# Nanobody design against a BsuBI/PstI restriction endonuclease domain-containing protein

Bacterial target sequence: MPDIVIYDSYKEWLFLIEVVTSHGPVSPKRVIELEDFTKECKAGKVYVTAFPDKTEFKKHVADIAWETEVWIAENPDHMIHFNGDRFIGPRN

Starting nanobody, numbered sequentially like the target: QVQLVESGGGLVQAGGSLRLSCAASGYTFGLIAMGWFRQAPGKEREGVAAMVDPPGRTLYADSVKGRFTISRDKGKNTVYLQMDSLKPEDTATYYCAAGKYYLDKLIPSQWGQGTQVTVSS

All structures and outcomes below came from computation, and none was measured in an experiment.

## CDR2 and the CDR3 backbone pairing

Pro55→Phe, in the binder's CDR2, was predicted to be beneficial relative to the starting design. Proline had touched only target Ile6, whereas phenylalanine also reached target Phe15 and Met79. Binder Asp53 and Pro54 gained contacts with target Trp71 and Ile17, respectively. The larger ring probably covered a hydrophobic patch that proline had left open. This mutant became the reference, the best design so far, on which subsequent mutants were built.

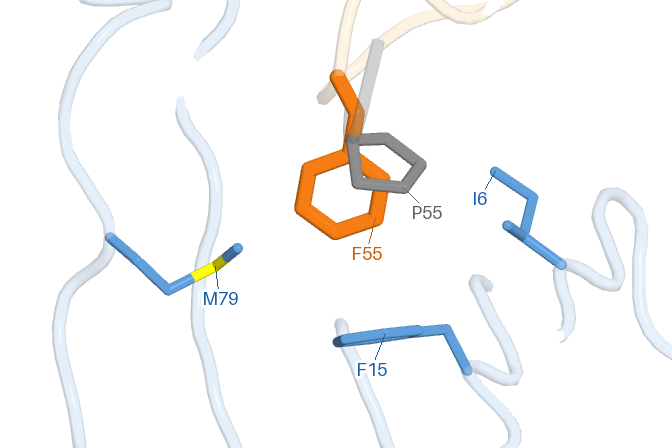
Pro55→Phe beside target Ile6, Phe15 and Met79, with the old side chain in gray, the new one in orange and target residues in blue. Each close-up shows one of several predicted models, with close polar atoms joined by dashes; the description keeps to bonds found in a majority of the models.

Val52→Arg + Pro54→Glu + Tyr101→Asn was predicted to be strongly deleterious, and the binder could no longer be placed reliably. Val52 and Tyr101 had rested against target Ile4 and Ile6, and Pro54 against target Ile17 and Trp71. Charged or polar groups would be costly to bury on these nonpolar surfaces, though no single mutation could be blamed.

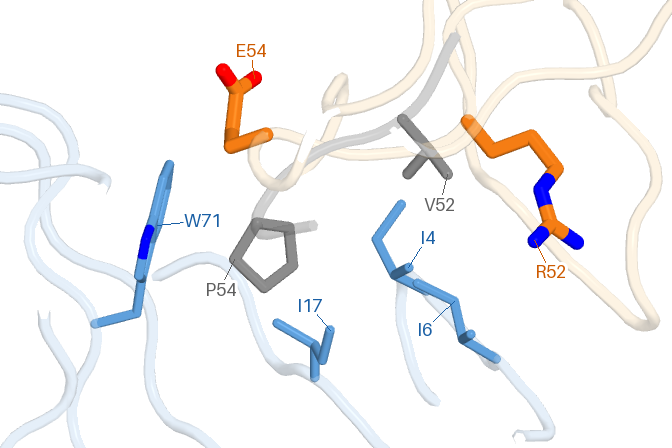
Val52→Arg and Pro54→Glu laid onto the reference pose, near target Ile4, Ile6, Ile17 and Trp71.

A strongly deleterious effect was predicted for Lys100→Asp + Tyr101→Met + Leu103→Asp in CDR3, with no dependable complex. In the reference, Tyr101 formed backbone hydrogen bonds with target Asp3 and Val5, and Leu103 with Val5, much as strands pair in a sheet. Asp100 would bring a like charge toward target Asp3, and Asp103 would replace a hydrophobic contact with Val5. Either might have unsettled the pairing.

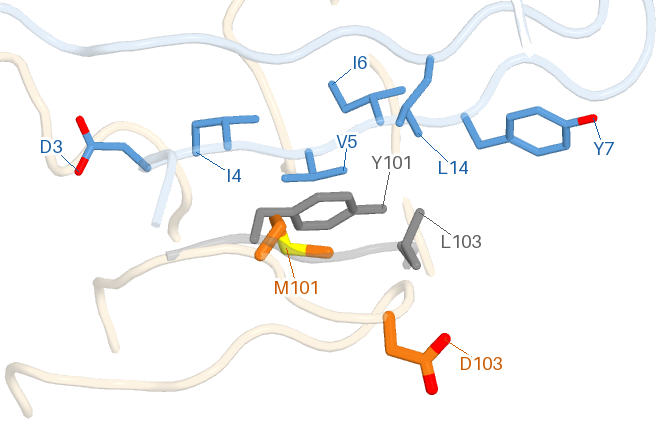
Tyr101→Met and Leu103→Asp laid onto the reference pose, with target Asp3 through Tyr7 and Leu14.

Tyr101→Thr alone was predicted to be strongly deleterious and left the binding mode unresolved. Threonine can make the same backbone hydrogen bonds as tyrosine, which suggested that the side chain's fit against target Ile4 and Ile6 also mattered. A short, polar, β-branched residue probably covered them poorly.

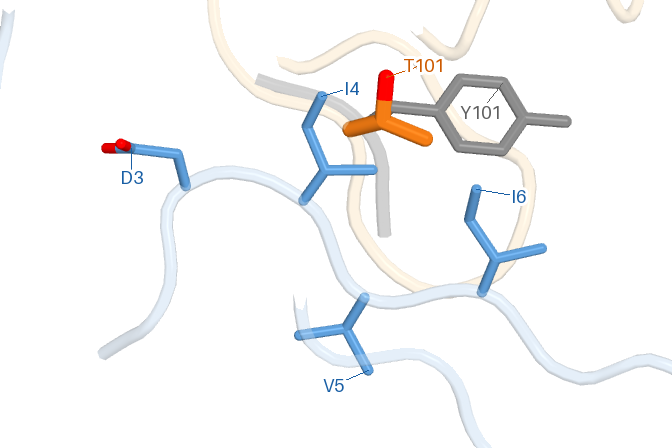
Tyr101→Thr beside target Asp3, Ile4, Val5 and Ile6.

The CDR2 mutant Pro54→Arg + Phe55→Leu + Arg57→Tyr was predicted to be deleterious. Arg54 only grazed target Trp71 and Ala73, while Leu55 brushed target Ile6 and Ile17 and no longer reached Phe15 or Met79. Tyr57 stayed against target Ile6 without arginine's hydrogen bond to the target Tyr7 backbone, and binder Lys74 lost its salt bridge to target Asp77. New CDR3 contacts with target Met1 and Phe37 apparently did not make up for the looser fit of CDR2.

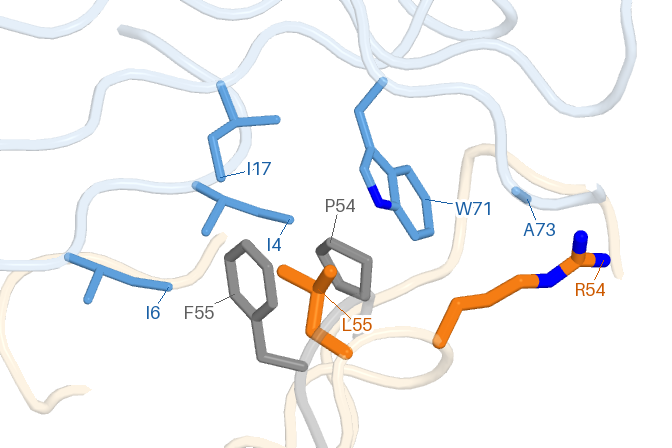
Pro54→Arg and Phe55→Leu near target Ile4, Ile6, Ile17, Trp71 and Ala73, with the old binder laid onto the new pose.

For Asp53→Leu + Tyr101→Val + Tyr102→Pro, the prediction was strongly deleterious, and no credible arrangement emerged. Asp53 had contacted target Trp71, while Tyr102 had lain against target Met1 and Val5 and hydrogen-bonded to the Pro2 backbone. Proline lacks an amide hydrogen and restricts the chain, so it may have distorted the paired segment. Valine may also have been too short to replace Tyr101.

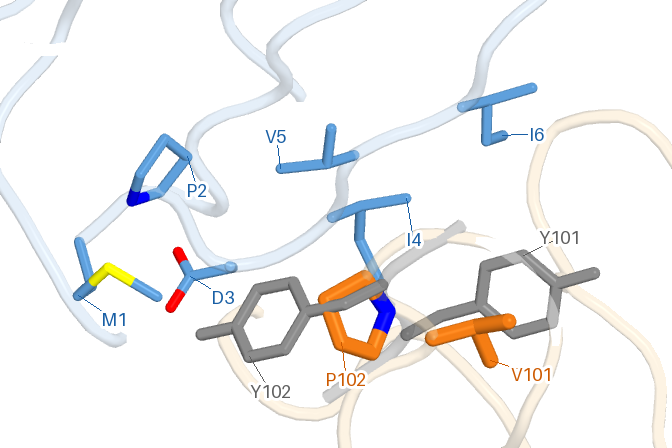
Tyr101→Val and Tyr102→Pro laid onto the reference pose, along target Met1 through Ile6.

## CDR1 and the CDR3 side chains

Phe29→Leu + Gly30→Ser, in CDR1, was predicted to be neutral. Leucine kept phenylalanine's contacts with target Val19, Phe51 and Pro52 but lost Thr21. Glycine had only skimmed target Val19 and Thr21, and serine made no consistent contact. A smaller hydrophobic residue seemed adequate here, but the reference was retained.

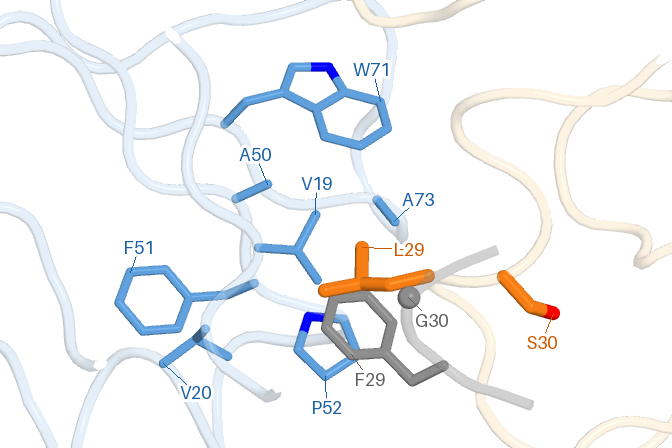
Phe29→Leu and Gly30→Ser near target Val19, Ala50, Phe51, Pro52 and Trp71.

Tyr101→Asp was predicted to be strongly deleterious, with no trustworthy placement of the binder. It put a short, charged side chain where tyrosine had covered target Ile4 and Ile6. Lost hydrophobic contact and proximity to the acidic target Asp3 were both plausible causes.

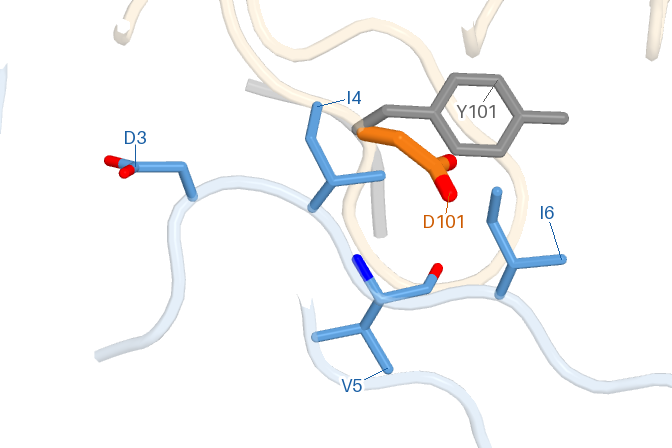
Tyr101→Asp laid onto the reference pose, beside target Asp3 through Ile6.

At the neighboring position, Tyr102→Asp likewise drew a strongly deleterious prediction and gave no reliable complex. Aspartate could hardly replace the ring's contacts with target Met1 and Val5, so this site probably preferred a nonpolar surface too.

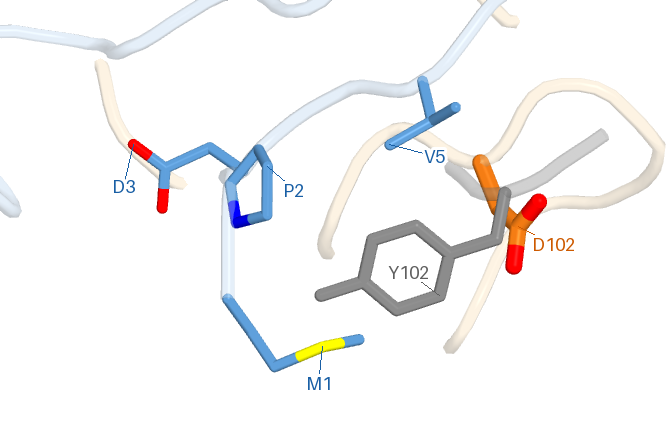
Tyr102→Asp laid onto the reference pose, beside target Met1, Pro2, Asp3 and Val5.

The CDR1 mutation Tyr27→Phe was predicted to be neutral. Both rings leaned on target Thr21, suggesting that the hydroxyl contributed little. The reference kept its tyrosine.

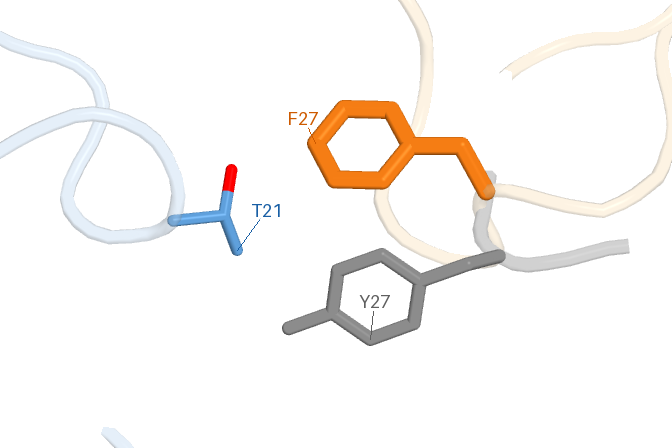
Tyr27→Phe beside target Thr21.

Tyr101→Trp + Tyr102→Arg was predicted to be strongly deleterious, leaving the binder's position uncertain. Tryptophan may have been too bulky for tyrosine's place against target Ile4 and Ile6, while arginine brought charge to the site by target Met1 and Val5. Their effects could not be separated.

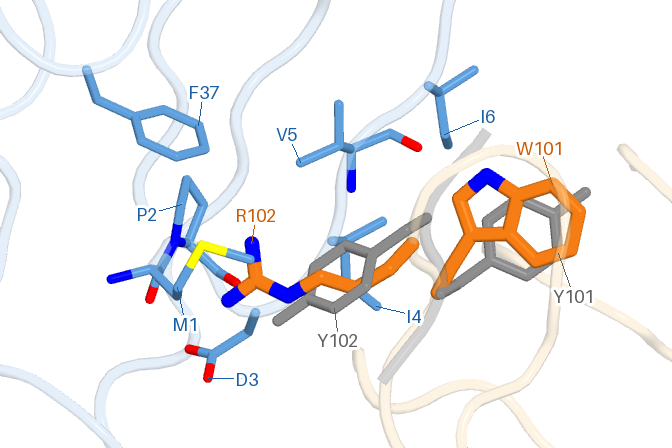
Tyr101→Trp and Tyr102→Arg laid onto the reference pose, with target Met1 through Ile6 and Phe37.

The prediction for Lys100→Thr + Tyr101→Trp + Leu103→Ile was also strongly deleterious, again without a well-defined complex. The mutant removed the lysine next to target Asp3 and reshaped both residues whose backbones bonded to target Val5. Hydrophobic side chains at 101 and 103 were evidently not sufficient in this combination.

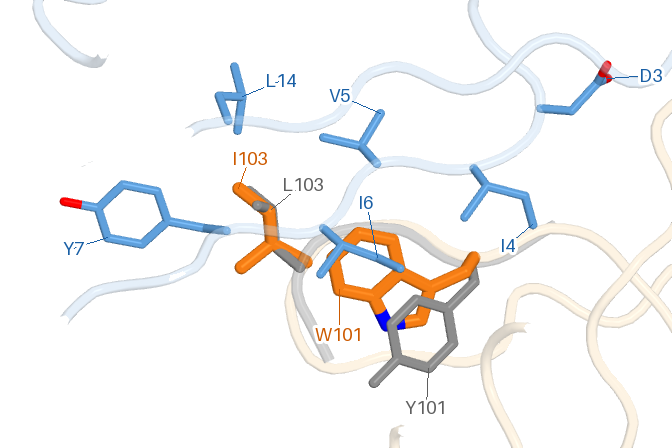
Tyr101→Trp and Leu103→Ile laid onto the reference pose, with target Asp3 through Tyr7 and Leu14.

On its own, Tyr101→Ile was predicted to be strongly deleterious, and no convincing binding mode remained. Isoleucine is nonpolar like target Ile4 and Ile6, so shape was the likelier problem. As with threonine and valine, branching close to the backbone may have prevented a good fit.

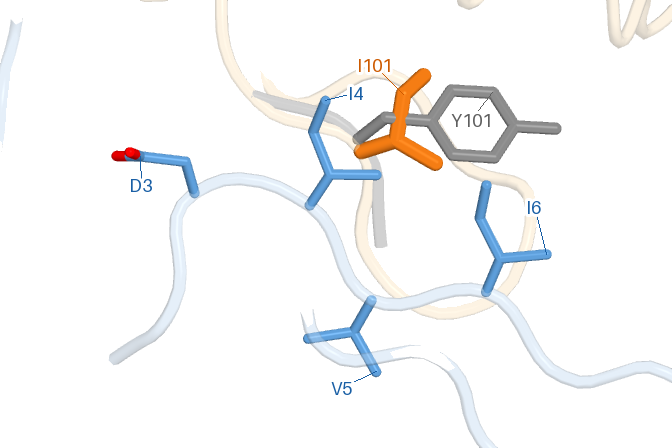
Tyr101→Ile beside target Asp3, Ile4, Val5 and Ile6.

Phe29→Leu, this time with Gly30 intact, was predicted to be neutral and was not kept. Leucine held none of phenylalanine's contacts with target Val19, Thr21, Phe51 and Pro52 consistently, although binder Leu31 moved against target Pro52. Binder Tyr102 also lost its hydrogen bond to target Pro2. CDR1 seemed able to rearrange at little cost.

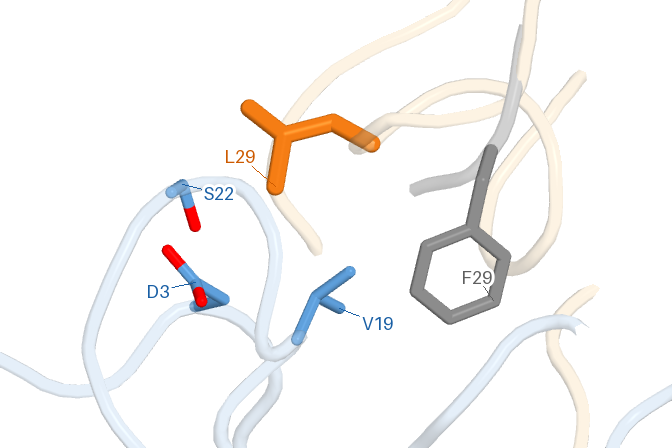
Phe29→Leu with target Asp3, Val19 and Ser22, the old binder laid onto the new pose.

A strongly deleterious effect was predicted for Lys100→Leu, whose complex could not be modelled with confidence. Lysine had lain against target Asp3 and had formed a salt bridge with it in the starting design. Leucine offers no complementary charge, which probably explained the loss.

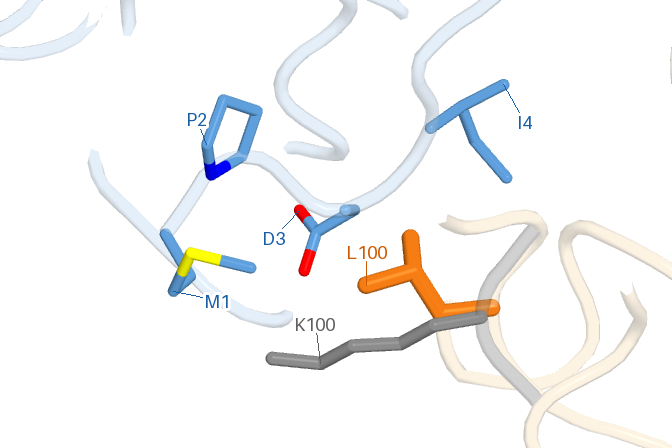
Lys100→Leu laid onto the reference pose, beside target Met1, Pro2, Asp3 and Ile4.

## The hydrophobic face across the CDRs

Val52→Thr + Pro54→Ala + Tyr102→Arg was predicted to be deleterious, and its placement was unreliable. Threonine added polarity by target Ile4 and Ile6, alanine offered less surface to target Ile17 and Trp71, and arginine replaced the ring by target Met1 and Val5. Any of these could have contributed.

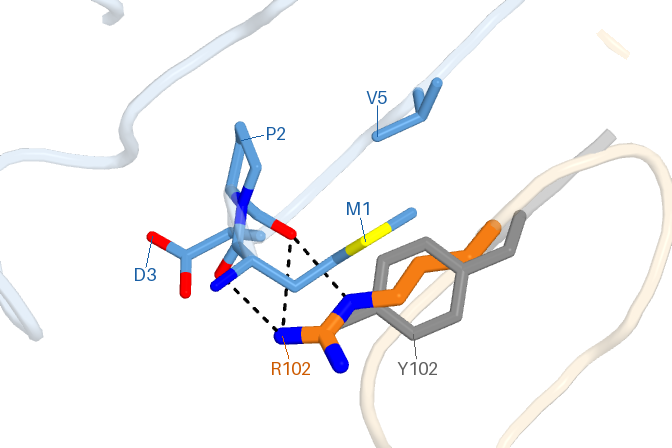
Tyr102→Arg beside target Met1, Pro2, Asp3 and Val5.

Pro54→Ile + Arg57→Trp was predicted to be beneficial and became the reference. Isoleucine kept proline's contacts with target Ile17 and Trp71, and tryptophan stayed against target Ile6. Hydrogen bonds from binder positions 57 and 102 to the backbones of target Tyr7 and Pro2, respectively, were lost, so neither appeared essential. The contacts alone did not explain the gain, though larger nonpolar surfaces may have fitted the same partners more closely.

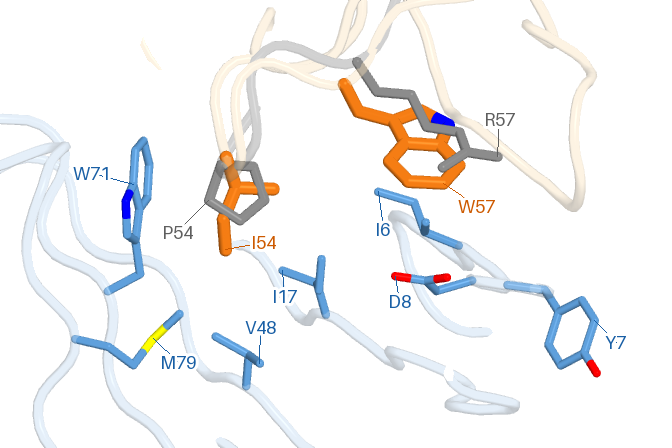
Pro54→Ile and Arg57→Trp near target Ile6, Tyr7, Ile17, Trp71 and Met79.

For Ile32→Trp + Tyr101→Leu + Tyr102→Phe, the prediction was beneficial, and this mutant became the reference in turn. Trp32 kept target Val19 and exchanged Ile4 for Asp3 and Ser22. Leu101 preserved tyrosine's backbone hydrogen bonds and its contacts with target Ile4 and Ile6, while Phe102 added target Phe37 to Met1 and Val5.

CDR1 also shifted: binder Phe29 left target Val19, Thr21 and Phe51, binder Leu31 gained Val19 and Ala50, and binder Thr28 reached target Pro52. Position 101 therefore did not require a ring in this setting. Leucine branches farther from the backbone than isoleucine and may have fitted better, but it could also have depended on the accompanying mutations.

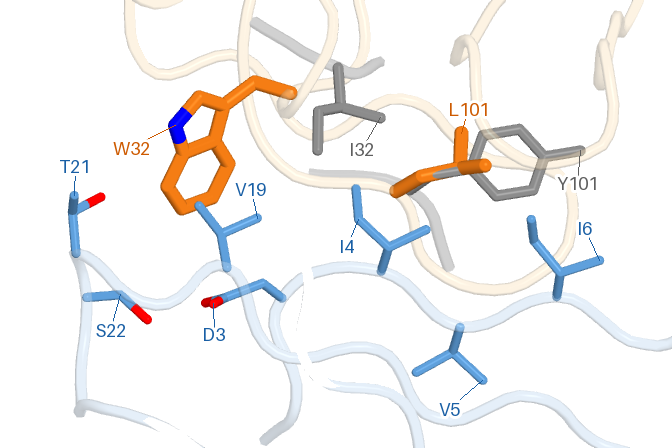
Ile32→Trp and Tyr101→Leu near target Asp3 through Ile6, Val19, Thr21 and Ser22.

Trp32→Phe + Phe55→Trp + Leu103→Ile was predicted to be deleterious and was dropped. Phe32 left target Asp3 and Ser22 for Ile4, Ala50 and Trp71, and binder Phe29 returned to target Val19 and Phe51. Trp55 reached the same partners as phenylalanine. Ile103 kept its backbone hydrogen bond to target Val5 but lost the side-chain contact, and the salt bridge from binder Lys100 to target Asp3 disappeared. A weaker hold on the target's N-terminal strand plausibly outweighed the new contacts.

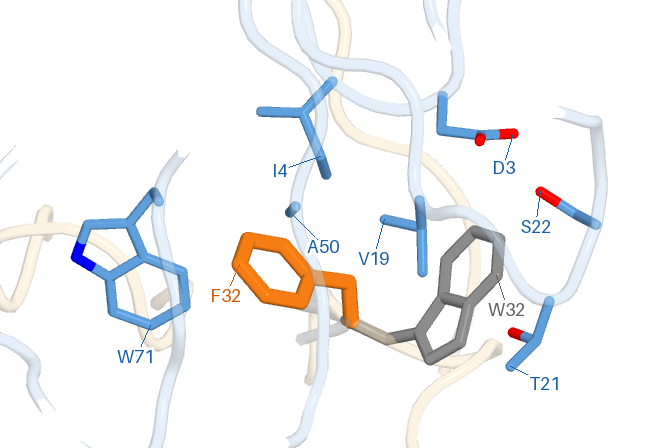
Trp32→Phe among target Asp3, Ile4, Val19, Ser22, Ala50 and Trp71.

## What the target wants from a binder

The best design carried Ile32→Trp + Pro54→Ile + Pro55→Phe + Arg57→Trp + Tyr101→Leu + Tyr102→Phe. It was predicted to be far better than the start, with a confidently modelled interface.

Final sequence: QVQLVESGGGLVQAGGSLRLSCAASGYTFGLWAMGWFRQAPGKEREGVAAMVDIFGWTLYADSVKGRFTISRDKGKNTVYLQMDSLKPEDTATYYCAAGKLFLDKLIPSQWGQGTQVTVSS

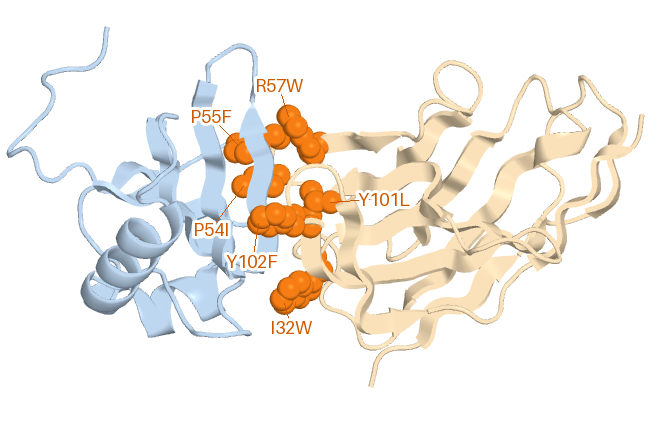
The final complex, with the target in pale blue, the binder in pale orange and side chains that differ from the start as orange spheres.

Above all, the predictions favored CDR3 pairing with the target's N-terminal strand through the backbones of binder positions 101 and 103. Lys100 complemented target Asp3, an aromatic ring at 102 covered target Met1 and Val5, and Leu103 lay against Val5. Position 101 accepted tyrosine over target Ile4 and Ile6, or leucine alongside Trp32 and Phe102.

In CDR2, the predictions favored nonpolar side chains: Val52 by target Ile4, Ile54 by target Ile17 and Trp71, and Trp57 by target Ile6 and Tyr7. Phe55, spanning target Ile6, Phe15 and Met79, was the only gain traced to a single mutation. CDR1 was more forgiving at 27, 29 and 30, and in the best design it relied mainly on Leu31 and Trp32 around target Val19.

The predictions disfavored replacing Lys100, putting aspartate at 101 or 102, and using β-branched residues at 101. Combinations with tryptophan at 101, proline or arginine at 102, or charge at 52, 54 or 103 also fared poorly, although those mutations were never tested alone.